The starting design was a 63-residue helical minibinder against Csm2, a CRISPR type III-A associated protein from Eubacteriales. All structures and outcomes here were computed, and no affinity was measured.

Target sequence: MDNQTVINTPEEPVTKQASSMDTTSTTQRDNTPVYLPAGYLSEGYYATTDSGAKYLRPEFVGKYAEIMASLLADMKPADFNGLLREMKRSKKKTLPFEARLTAAAEMLPKGLALVHRKKAPALLVTFVKDNLDHIHDDADWYAYYRHLEAIAGYMIGGDT

Starting binder: DINWNYNLSPEEMKKMAKEIVKAMEDPEKRDKIAREVVRRFGKNPQFWNFLTEELAKLEKEEQ

A model of the two together, with the target as the first chain:
């Protein structure tokens, strides 16, 4: 008799929250930058606590990485991961800074080739060049590497 | 192939950037050319502006 227990099935509540995500995507599309925000690297990779300790600015593993992954949405994650292969090989080695910097610099010719093959947008070259210009020591190198890993993570997890 | 002359005027840099992008059409040479570009012009900001402009034209090619 009372089969209407189904009527109290809140079938739409969770779905409507997912619809909010679609609205968020539309808002992001309306405000999607051509590139990363102005001042993206102006303060470097690190912030300082009140006691003087340095820590990686969370934007580089959060919002900036998410934006960059969105800008690279048409790029295959495997192609992006291929760009940082030399840095991965250099991560755990005891190397002079110049050798670590060379490993990061390999991303630039590889990125140029990918852009020419239409496998990446031209902004990728700008992104790599901007970051390389801000690597002054091993700490910056490692910050860039963590930034890249976060971007790759958003590219895989952000199935869009 | 490509003349890798490094003391170029802005107009010569623009022409060089066009020649480099065209030369990279050869898949056998593409990676080598990209490495030479970085090695020779990596610290020349004006050249990179011209190069990225030429690369961006590829995105609009036939589109």

The binder laid three helices against a largely helical stretch of the target. V21, M24 and E25 of its first helix gathered around target H116. Its second helix covered target L108, P109, L112 and A113, with a salt bridge to E106. Its third ran from target K129 and V125 past V115 to the loop bearing K118 and P121.

## Mutant 1: L55M and L58N

In the binder's third helix, L55 packed against target V115, and L58 against target H116. With L55M and L58N in place, the target was predicted to be engaged less well than by the starting design. No reliable pose emerged. Methionine is more flexible than leucine and asparagine more polar, so either could have loosened the packing.

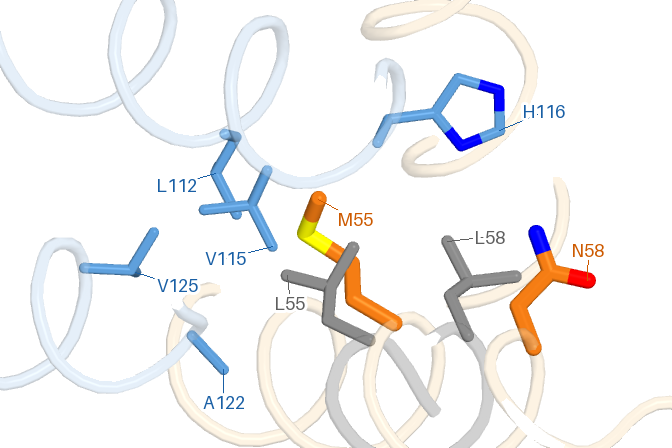
L55M and L58N near target V115 and H116, with old side chains gray, new ones orange and target residues blue. Only one of the repeated predictions is pictured each time, with dashes for its possible hydrogen bonds; the description keeps to bonds found in a majority of the models.

## Mutant 2: V38I

V38I enlarged a second-helix residue that rested on target L108 and P109. The mutant ranked below the working design, still the starting sequence, in predicted binding. Its placement was uncertain, but there may have been little room for another methyl group.

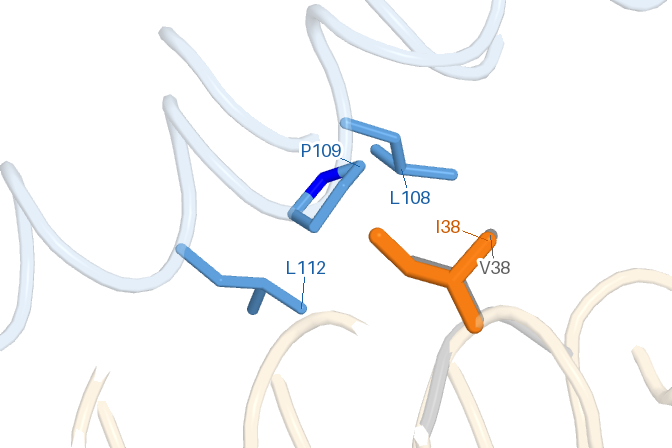
V38I laid onto the earlier pose, beside target L108, P109 and L112.

## Mutant 3: W48F

Binder W48, in the third helix, spanned target L108, L112, V125 and K129. W48F was predicted to disfavor binding, and gave no dependable pose. A smaller but still rigid ring may have fitted this surface poorly.

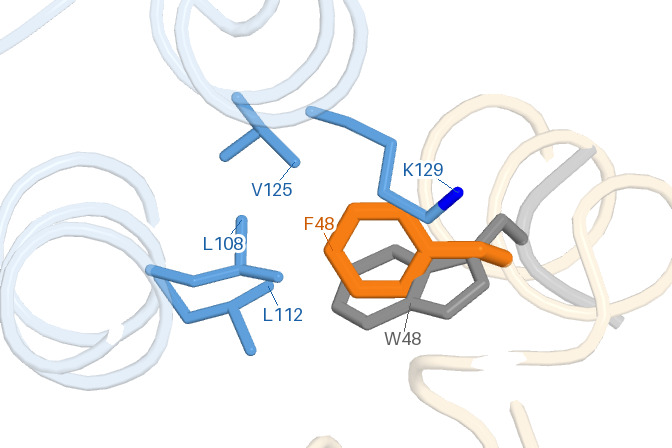
W48F laid onto the earlier pose, with target L108, L112, V125 and K129.

## Mutant 4: L58V

L58V alone shortened the binder leucine lying against target H116. The binder carrying it underperformed the working design in predicted binding. The model could not place it convincingly; perhaps valine was too short to reach the histidine ring.

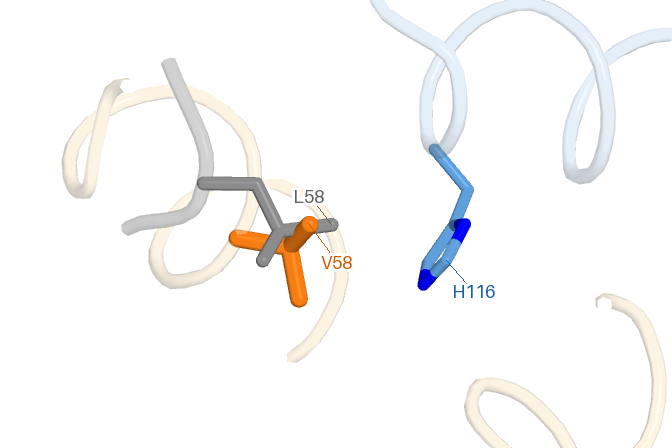
L58V beside target H116.

## Mutant 5: L55I and E61Q

Both mutations fell in the third helix, where L55 touched target V115 and E61 formed a salt bridge with target K118. With this pair, predicted engagement was poorer than for the working design, and the pose was unresolved. Either the lost charge or isoleucine's branching close to the backbone could have been responsible.

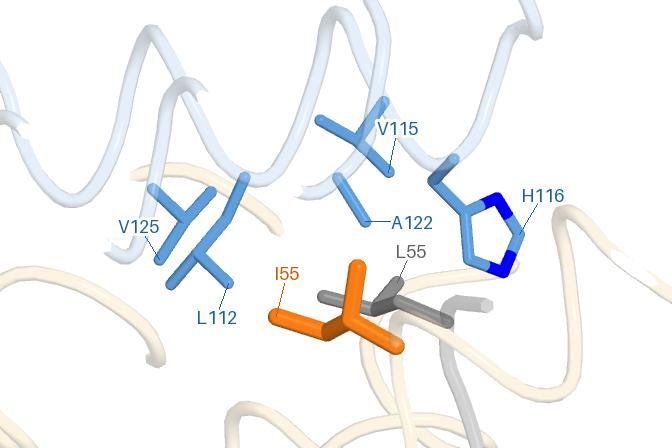
L55I among target L112, V115, H116, A122 and V125.

## Mutant 6: L55V

L55V changed only the binder leucine on target V115. Its predicted standing was below the working design, again without a trustworthy pose. Methionine, isoleucine and valine had now all appeared here in poorer mutants, suggesting that leucine's shape mattered, though only valine was tested alone.

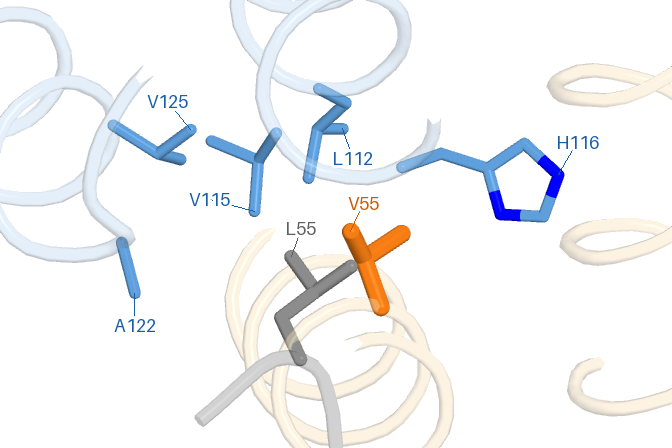
L55V among target L112, V115, H116, A122 and V125.

## Mutant 7: R30F and D31E

In the second helix, R30 packed on target A113 and R117 despite sharing the latter's charge, while D31 only grazed target A113. Together, R30F and D31E were predicted to weaken binding. No clear pose resulted. Arginine's long, flexible chain may have suited the site better than a ring, but D31E could also have contributed.

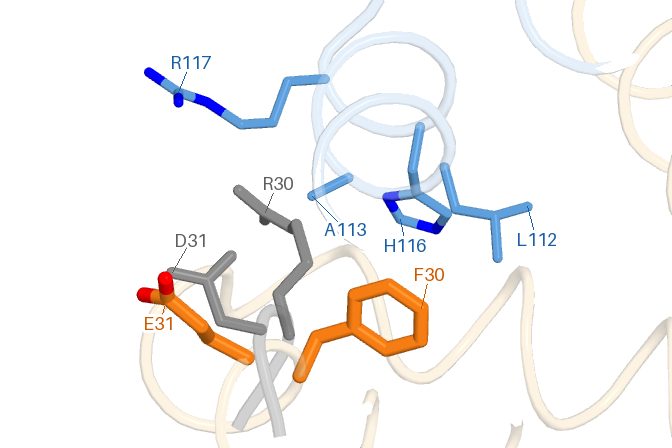
R30F and D31E laid onto the earlier pose, near target A113 and R117.

## Mutant 8: Y6D

Y6D altered a loop residue near the binder's N-terminus that had no consistent contact with the target. This mutant outperformed the working design in predicted binding and replaced it. D6 made no lasting contact either, although binder L55 now also packed on target H116. The effect was presumably indirect, and the contacts did not reveal its cause.

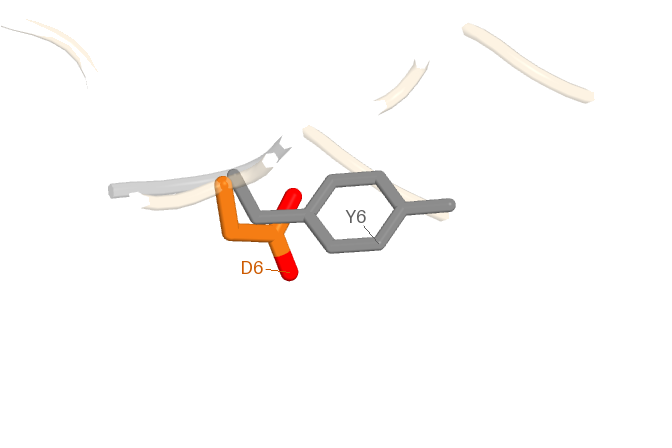
Y6D, with the old binder laid onto the new pose and no target residue close enough to draw.

## Mutant 9: R30E

R30E reversed the charge of the binder arginine lying against target A113 and R117. With it in place, the target was predicted to be engaged far less well than by the working design. No credible pose was found, although glutamate might have been expected to pair with target R117. Since phenylalanine had also featured in a poorer mutant, arginine's reach and packing probably outweighed the repulsion.

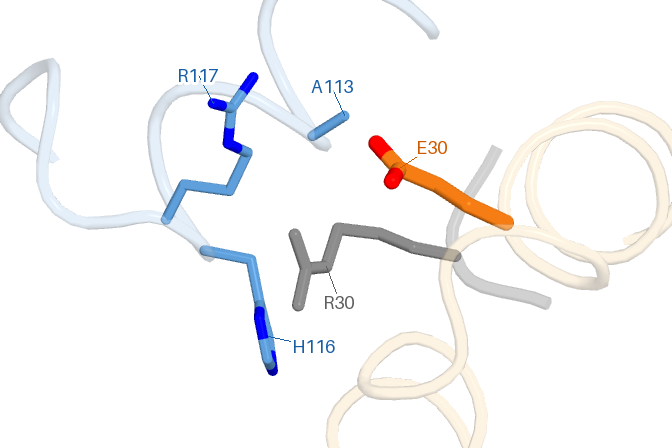
R30E laid onto the earlier pose, with target A113, H116 and R117.

## Mutant 10: A34Y

A34Y put a large ring in the second helix, where alanine sat against target P109 and L112. The mutant fell far below the working design in predicted binding and had no settled pose. Tyrosine likely could not fit where the helices approached so closely.

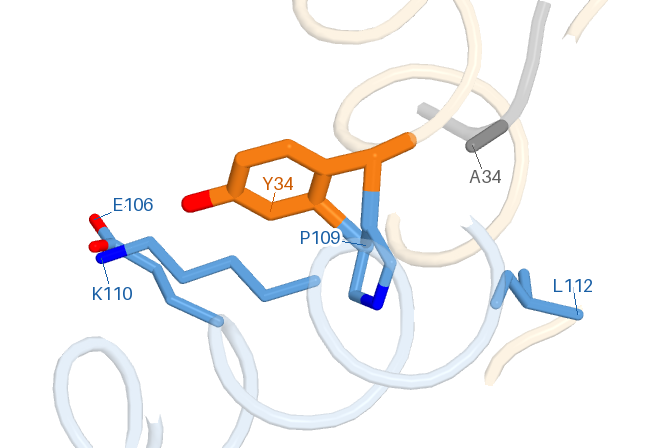
A34Y near target E106, P109, K110 and L112.

## Mutant 11: W48M

In the working design, binder W48 lay on target L108, V125 and K129. W48M was predicted to favor binding and was carried forward alongside Y6D. Methionine kept target L108 and K129 but gave up V125, while binder T52 shifted from target V125 to A122. A flexible hydrophobic chain may have let the helix settle in a way that neither ring allowed, although phenylalanine had been tested before Y6D was present.

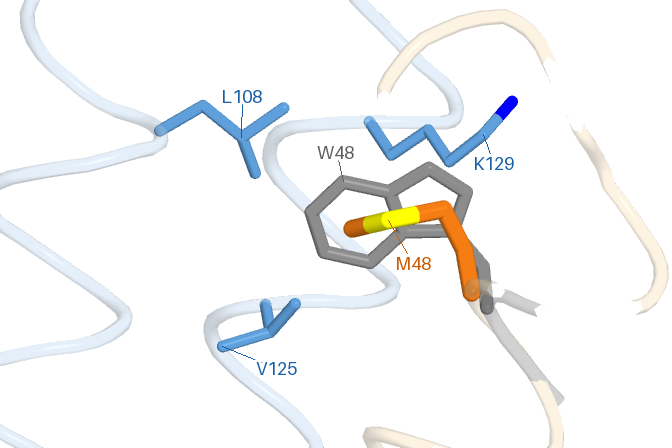
W48M with target L108, V125 and K129.

## Mutant 12: A34V

A34V added modest bulk to the binder alanine facing target P109 and L112. The binder carrying it fell far short of the working design in predicted binding, and could not be placed reliably. Even valine seemed too large, and its weaker preference for helices may have added to the cost.

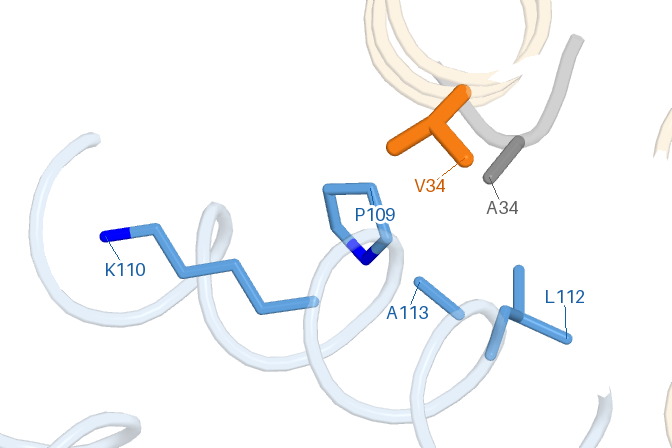
A34V near target P109, K110, L112 and A113.

## Mutant 13: R35L and E59D

Second-helix R35 formed a salt bridge with target E106 and packed on P109. Third-helix E59 touched target P121 and hydrogen-bonded to the backbone of A122. With R35L and E59D, predicted engagement was weaker than for the working design. L35 retained target P109 but lost the salt bridge, and the shorter D59 kept the hydrogen bond but lost target P121. Either loss could explain the decline.

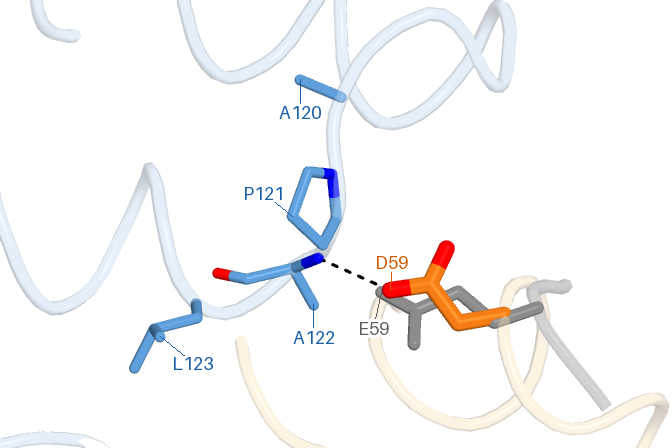
E59D beside target A120, P121, A122 and L123.

## Mutant 14: Q63E

Q63E added a charge at the binder's C-terminal residue, which made no persistent target contact. In predicted binding it stood about level with the working design, and it was not kept. E63 also stayed clear of the target, consistent with the small effect.

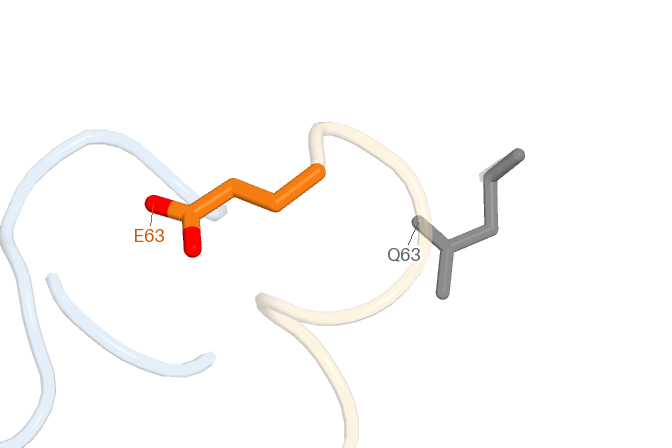
Q63E, with the old binder laid onto the new pose and no target residue within drawing range.

## Mutant 15: E59A

E59A trimmed the binder side chain that met target P121 and the backbone of A122. It was predicted to disfavor binding strongly, and left the pose in doubt. Alanine's side chain cannot hydrogen-bond, so the third helix probably lost a polar anchor that even aspartate had preserved.

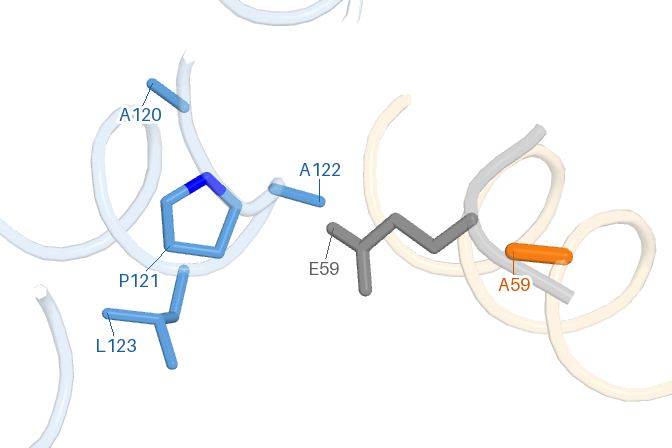
E59A laid onto the earlier pose, beside target A120, P121, A122 and L123.

## Mutant 16: A34F

A34F placed a purely hydrophobic ring where binder alanine met target P109 and L112. This binder greatly underperformed the working design in predicted binding, with no convincing pose. Taken with tyrosine and valine, the result pointed to size rather than polarity as the problem.

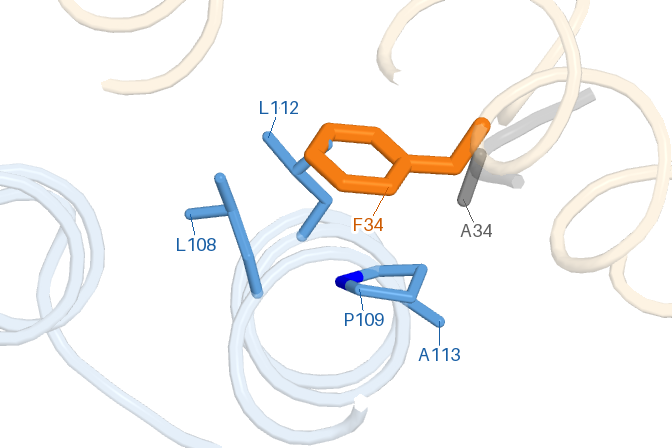
A34F near target L108, P109, L112 and A113.

## Mutant 17: L58Y and E59Q

These mutations changed third-helix neighbors: L58, on target H116, and E59, on target P121 and the A122 backbone. With L58Y and E59Q in place, the target was predicted to be engaged far better, and the mutant became the working design. Y58 packed on both target H116 and K118, while Q59 hydrogen-bonded to the backbone of target V115 and A120. Tyrosine offers more surface than leucine, valine or asparagine, and glutamine's amide can donate hydrogen bonds to backbone carbonyls, which a charged carboxylate cannot. Both plausibly helped, but neither was tested alone.

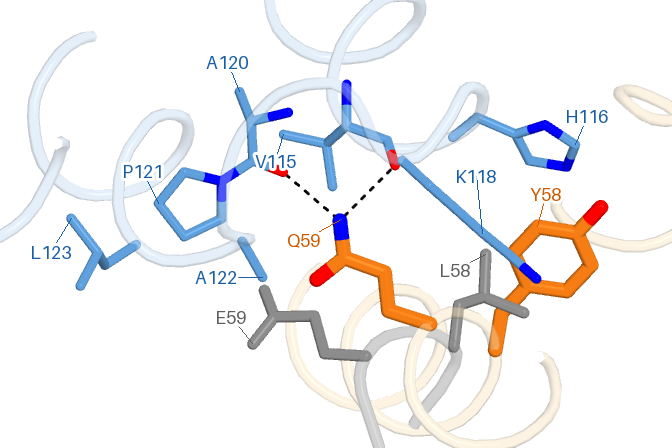
L58Y and E59Q with target V115, H116, K118, A120, P121 and A122.

## Mutant 18: F41D and T52V

Second-helix F41 had no regular contact with the target, while third-helix T52 packed on target A122. The F41D and T52V mutant roughly matched the working design in predicted binding and was not adopted. D41 remained out of contact, and V52 touched target V34 and V125 as well as A122. The added hydrophobic packing either mattered little or was offset by F41D.

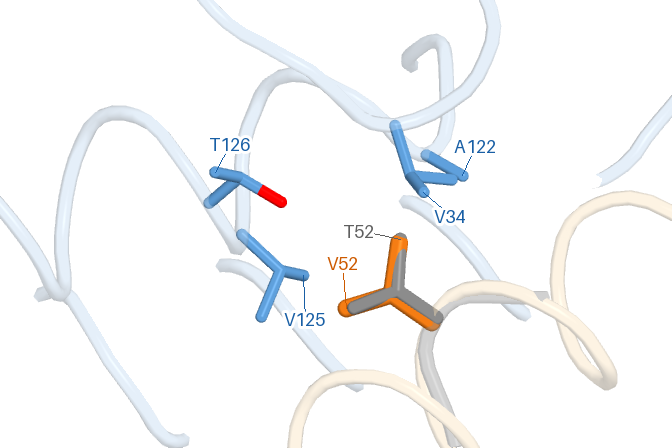
T52V, with the old binder laid onto the new pose, near target V34, A122, V125 and T126.

## What the predictions favor

The best design was mutant 17, carrying Y6D, W48M, L58Y and E59Q. Its interface was modelled with confidence, and its predicted binding was far better than that of the start.

Final binder: DINWNDNLSPEEMKKMAKEIVKAMEDPEKRDKIAREVVRRFGKNPQFMNFLTEELAKYQKEEQ

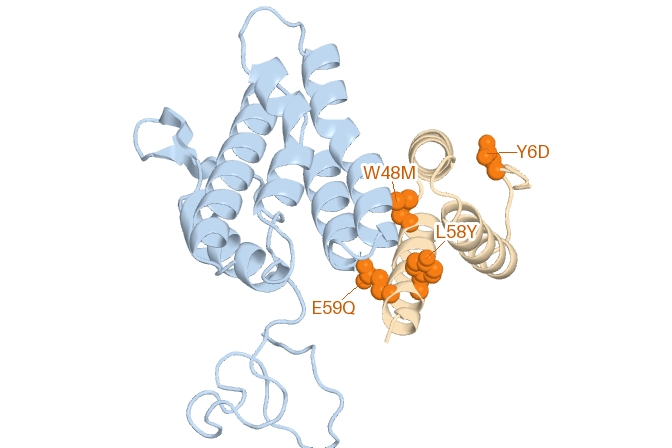
The whole final complex, with the target pale blue, the binder pale orange and the side chains that differ from the start as orange spheres.

Against target L108, P109 and L112, the predictions favored close hydrophobic packing: alanine at binder position 34, valine at 38 and flexible methionine at 48. Binder L51 also lay on target L112, though it was never varied. Target H116 was the other focus, surrounded by binder V21, M24, E25, R30, L55 and Y58. Leucine was preferred at 55, and tyrosine at 58 paired with glutamine at 59 gave the largest predicted gain, reaching target K118 and the nearby backbone. Arginine was favored at 30 despite target R117, and the salt bridge from binder R35 to target E106 seemed worth keeping, though its loss was never tested alone. Away from the interface, aspartate at 6 helped for reasons that remained unclear.

The predictions argued most strongly against extra bulk at binder position 34, glutamate at 30 and removing the hydrogen-bonding side chain at 59. They also discouraged isoleucine at 38, phenylalanine at 48, and valine at 55 or 58.